Side-chain changes in a nanobody against a bacterial N-acetyltransferase domain-containing protein

The target was a bacterial N-acetyltransferase domain-containing protein: MKSSKLKSLSRISTRSVYSGVAEVSIYIKQTERNKGIGKLLMSELIDLSEKNGFWTLQAGIFPENISSLKLHIKFGFREVGRREKLGKMNDQWRDDLLLERRSKLFN

The starting nanobody, numbered sequentially rather than by an antibody scheme: EVQLVESGGGVVQPGGSLRLSCVASRIDDDDSVIAWYRQTPGNQRDWLATIIAEGGAGYADSVKGRFTVSRDNAKNTVYLQMNSLRPEDTALYYCRDQIGGYWGQGTLVTVSS

Every structure and every shift in binding described here was computed, and none was measured.

Trial 1. I52V left predicted binding about where it was for the starting design, which served as the first reference. In CDR2, the binder's I52 lay against target G36, K39 and L40, and valine reached the same residues. Both side chains are hydrophobic and branch at the beta carbon, so isoleucine's extra carbon apparently added little. The reference kept I52.

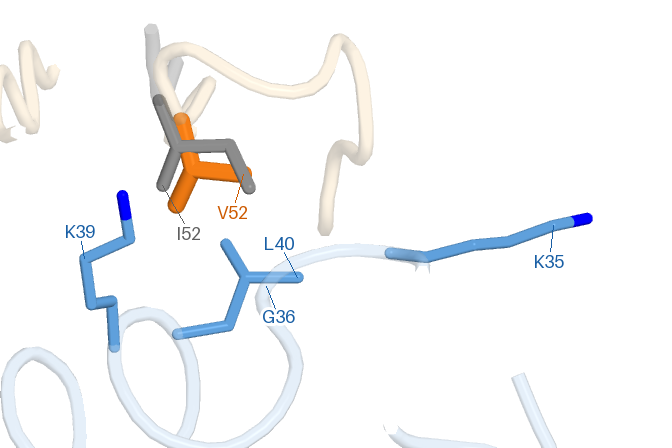
I52V beside target K35, G36, K39 and L40, with the old side chain gray, the new one orange and target residues blue. In every panel, a dashed line is a polar contact in that particular model; a bond that most other predictions lack is treated as absent in the text.

Trial 2. G100N came out behind in the prediction and was dropped. The CDR3 glycine had no lasting contact with the target, and asparagine only grazed target K104. The contacts don't explain the loss, though glycine tolerates tight spaces and backbone angles that other residues resist, and the loop may have relied on that.

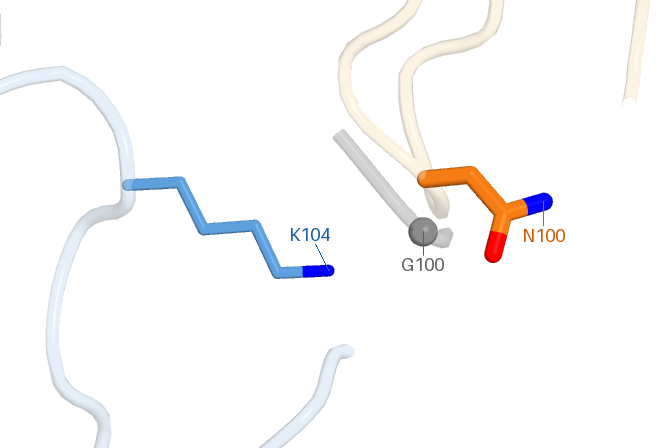
G100N shown with target K104.

Trial 3. R96L was predicted to weaken binding. The binder's R96, at the base of CDR3, formed a salt bridge with E50 on a target helix, whereas leucine made no consistent contact. A shorter, uncharged side chain cannot pair with a carboxylate, which probably accounted for the drop. Arginine stayed.

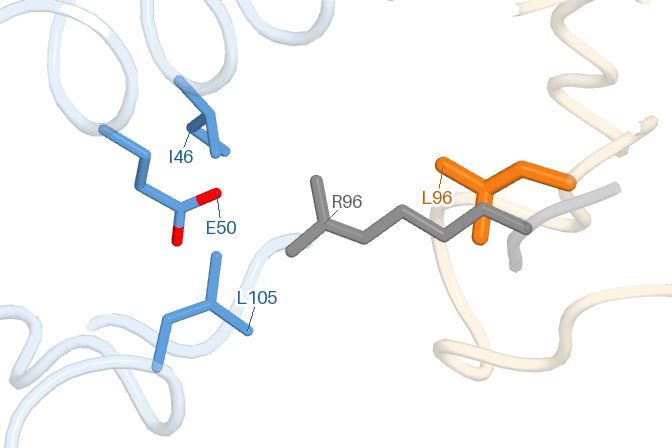
R96L with target I46, E50 and L105.

Trial 4. G58I ranked level with the reference. Glycine at this CDR2 position only brushed target L40, while isoleucine rested against both L40 and E44. Elsewhere, the binder's R96 gained a salt bridge and its Q98 a hydrogen bond, both to target D47. The added contacts brought no net gain, perhaps in part because isoleucine offered nothing to the charge on E44. It was not carried forward.

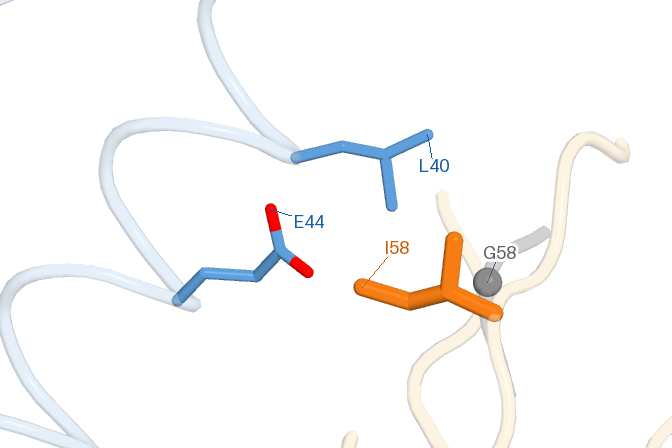
G58I next to target L40 and E44.

Trial 5. Y102F made no real difference to the modelled interaction. Neither aromatic residue held a contact with the target from this spot at the end of CDR3, so removing the hydroxyl had no evident interface bond to break. The reference retained tyrosine.

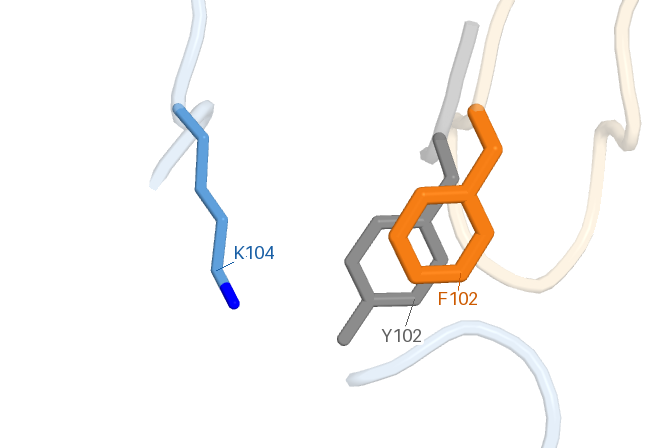
Y102F, drawn with target K104.

Trial 6. R96E ranked far lower. The binder's arginine had paired with target E50, but with glutamate the nanobody could no longer be placed reliably, so there were no new contacts to read. Leucine had only removed the positive charge. Glutamate put a negative one near target D47 and E50, and repulsion plausibly made this the larger loss. The change was discarded.

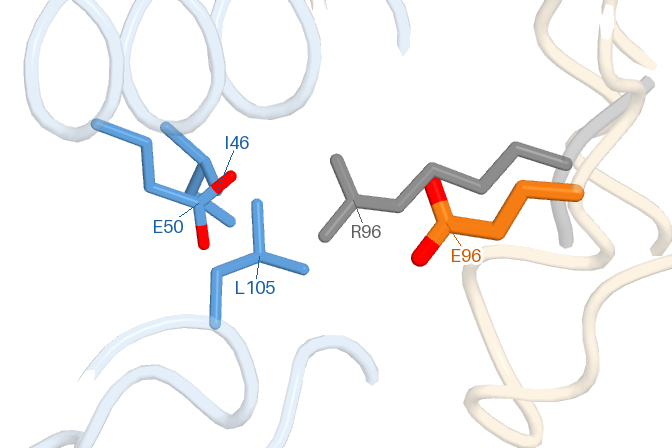
R96E alongside target I46, E50 and L105.

Trial 7. G100F was expected to hurt binding badly and was set aside. The binder's glycine had made no stable contact, and with phenylalanine there was no trustworthy model of the complex. Taken with the smaller loss for asparagine, this suggested that CDR3 had little room here or needed glycine's backbone freedom.

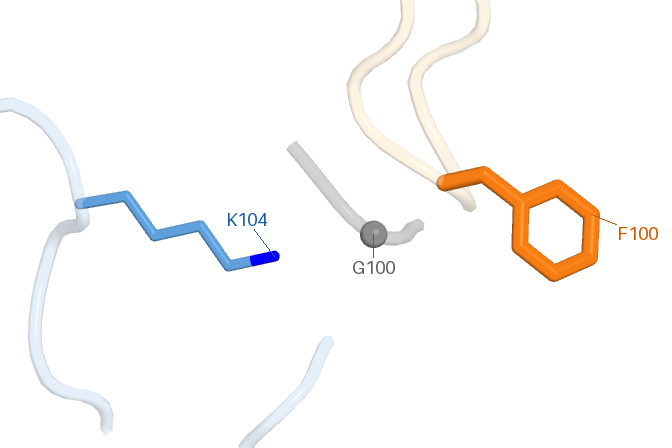
G100F with target K104.

Trial 8. G101R came out ahead in the prediction and became the reference. Where the CDR3 glycine had held no contact, arginine formed salt bridges with target D47 and E50. These acids lie about one helical turn apart, close enough for one guanidinium group to reach both. The binder's R96 switched from E50 to D47, its Q98 gained a hydrogen bond to D47, and its framework W47 lost contact with that same aspartate. The new arginine also sat near the target's own R101, a like charge, but attraction to the acids seemingly outweighed that.

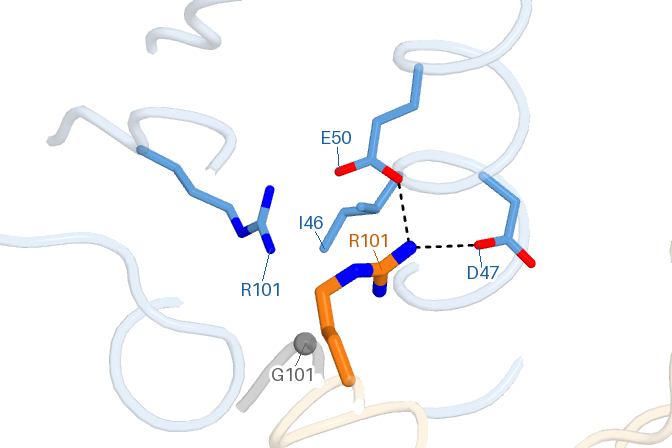
G101R among target I46, D47, E50 and R101.

Trial 9. With V33Y, the modelled interaction got much weaker. The binder's V33, in CDR1, had nestled against target K39, and the tyrosine variant gave no dependable binding arrangement. A compact valine suits the hydrocarbon stretch of a lysine side chain, while an aromatic ring was probably too large for the space. Valine remained.

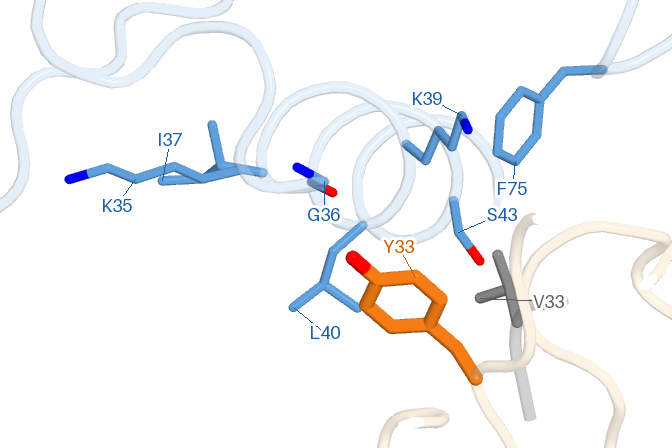
V33Y with target K35, G36, I37, K39, L40, S43 and F75.

Trial 10. I99V ranked lower and was not kept. Both versions of this CDR3 residue leaned on target K74 and F75. The binder's R101 picked up contact with target I46, and its E54 lost contact with target K35. Unchanged partners don't explain the result, but the shorter valine may have covered the lysine chain and phenyl ring less fully. The same trimming had made little difference at binder position 52, so its cost depended on the surroundings.

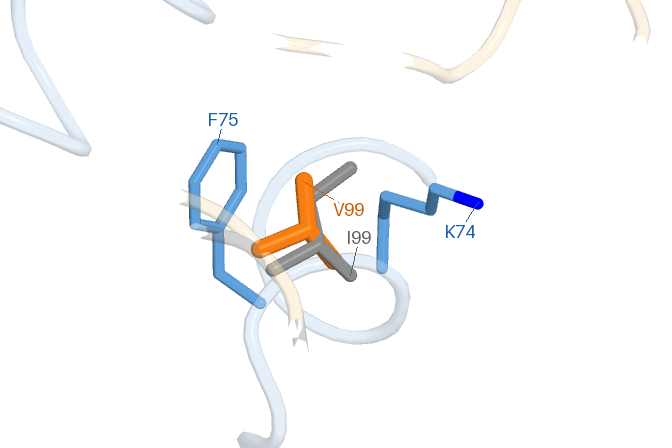
I99V against target K74 and F75.

Trial 11. G56I was expected neither to help nor to hurt. The CDR2 glycine had no regular partner, whereas isoleucine reached target K35 and I37, and the binder's E54 gave up its contact with K35. The new packing may simply have replaced the old, or been too peripheral to matter. The reference still had G56, with G101R as its only change.

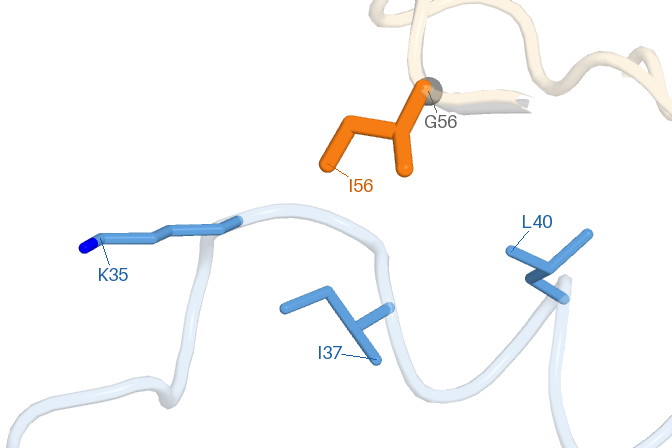
G56I near target K35, I37 and L40.

Trial 12. G58R was predicted to strengthen binding, and it joined G101R in the reference. The binder's glycine had only skimmed target L40 and E44. Arginine lay against L40 and formed a salt bridge with E44, despite approaching the positive K5 and K7 on a target strand. The binder's R101 also gained contact with target I46, while its E54 lost contact with K35. Isoleucine had touched L40 and E44 without benefit, so the charge pair was the likely advantage, although that earlier trial lacked G101R.

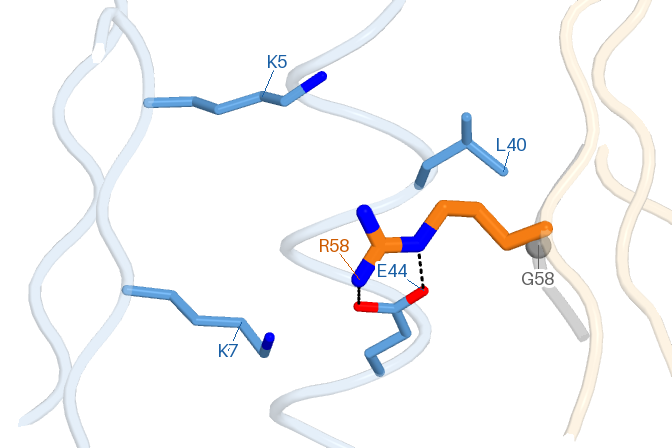
G58R with target K5, K7, L40 and E44.

Trial 13. R101S weakened the modelled interaction. The binder's arginine had lain against target I46 and bridged to D47 and E50, while serine made only glancing contact with target K104. In the framework, binder Q44 gained a hydrogen bond to the backbone of target K51, and W47 returned to target D47. The binder's R96 now sat near the like charge of target R101. The framework contacts evidently did not compensate, which supported the view that this position benefited from a long, positive side chain. Arginine was retained.

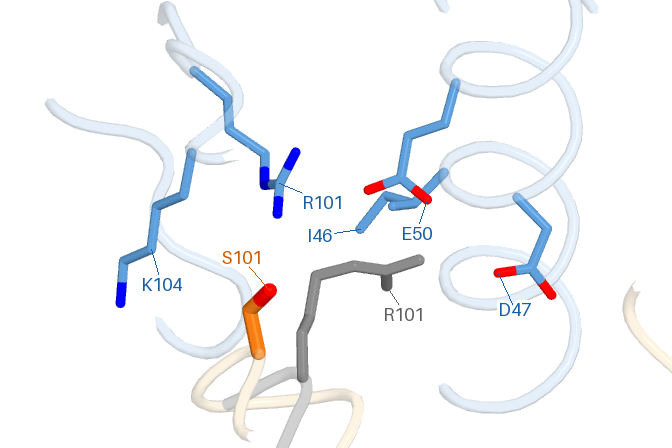
R101S with target I46, D47, E50, R101 and K104.

Trial 14. T50L fell behind the reference in the prediction. The CDR2 threonine had rested on target L40. Leucine touched both G36 and L40, but the nanobody shifted on the target. The binder's W47 gained contact with L40 as its I52 lost it, and two salt bridges disappeared: binder E54 to target K39, and binder R58 to target E44. Leucine against leucine is reasonable chemistry, yet the extra bulk seemed to push neighbors off their partners. Threonine stayed.

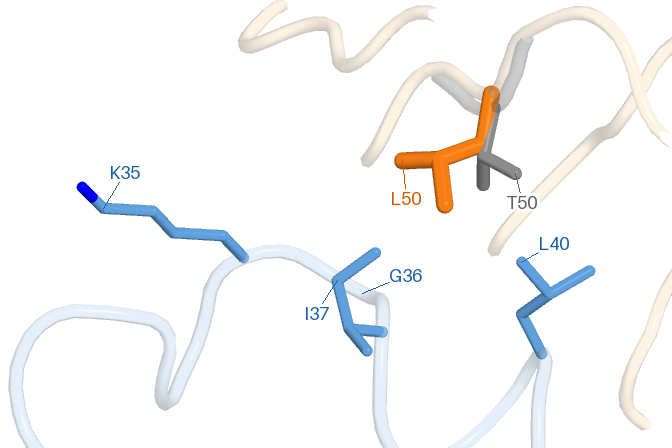
T50L with target K35, G36, I37 and L40, the old binder overlaid on the new pose.

Trial 15. A53G was predicted to weaken binding sharply and was dropped. Neither residue at this CDR2 position kept any contact with the target, but the adjacent binder E54 lost its salt bridge to target K39. Alanine restricts the backbone more than glycine does, so it may have held the loop in a shape that presented E54. Direct contacts at position 53 could not account for so large a loss.

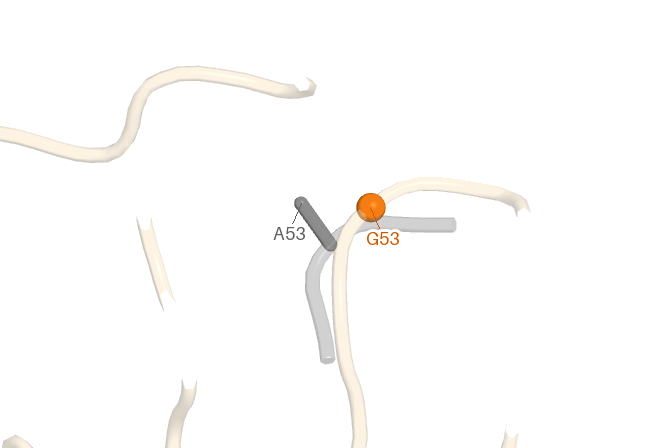
A53G, with no target residue close enough to be drawn.

Trial 16. V33W came out far behind in the prediction. The binder's valine had sat against target K39, and with tryptophan no convincing placement emerged. This matched the tyrosine result and reinforced the idea that the pocket could not take a large ring, though smaller substitutes went untested. The reference kept V33.

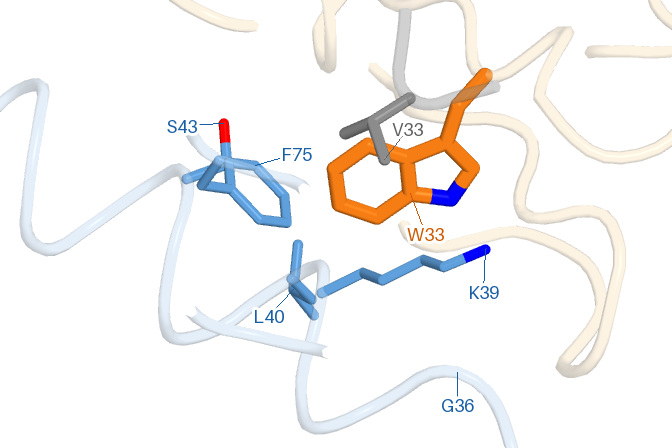
V33W with target G36, K39, L40, S43 and F75.

Trial 17. R58L was expected to hurt binding and was not adopted. Leucine preserved this CDR2 residue's contact with target L40 and removed the positive charge near target K5 and K7. However, the salt bridge to target E44 went, and the binder's R101 lost contact with target I46. Together with the isoleucine result, this implied that hydrophobic contact alone was not enough, and that pairing with E44 was worth the nearby lysines.

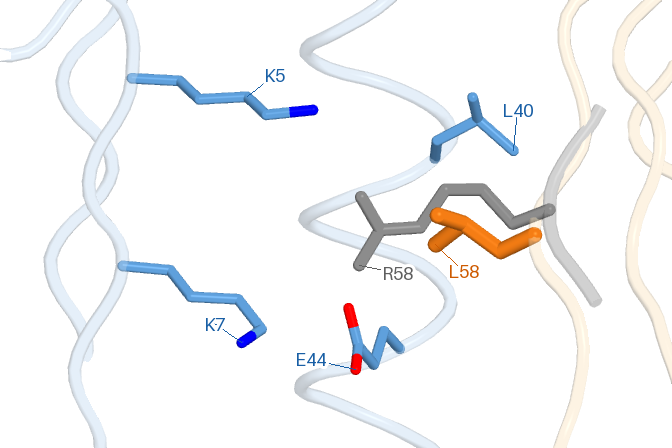
R58L beside target K5, K7, L40 and E44.

The best design overall carried G58R+G101R and ranked far higher than the start, with moderate confidence in its predicted interface: EVQLVESGGGVVQPGGSLRLSCVASRIDDDDSVIAWYRQTPGNQRDWLATIIAEGGARYADSVKGRFTVSRDNAKNTVYLQMNSLRPEDTALYYCRDQIGRYWGQGTLVTVSS

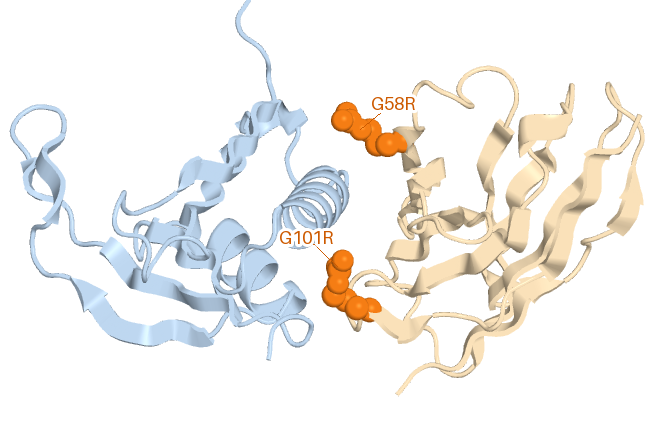
The whole final complex, with the target pale blue, the binder pale orange and the side chains that differ from the start as orange spheres.

Against this target, the predictions favored positive charge facing the helical row of acids E44, D47 and E50. In the final model, binder R58 paired with E44, R96 with D47, and R101 with both D47 and E50. Binder Y37 and Q98 added hydrogen bonds to D47, and Q98 also bonded to target S43. The target's K39 and K74 took acidic partners, binder E54 and D31 respectively, although neither of those was varied.

Between the charges, the predictions favored a close fit at modest size: binder V33 against target K39, T50 against L40, isoleucine or valine at 52 against G36 and L40, and the full length of I99 against K74 and F75. They also favored keeping binder A53 and G100, probably for loop shape. The changes to avoid were large aromatics at binder 33 or 100, an acid at 96, glycine at 53, extra bulk at 50, and loss of the arginine at 58, 96 or 101. Added hydrophobic contact at 56 or 58 brought no predicted gain by itself.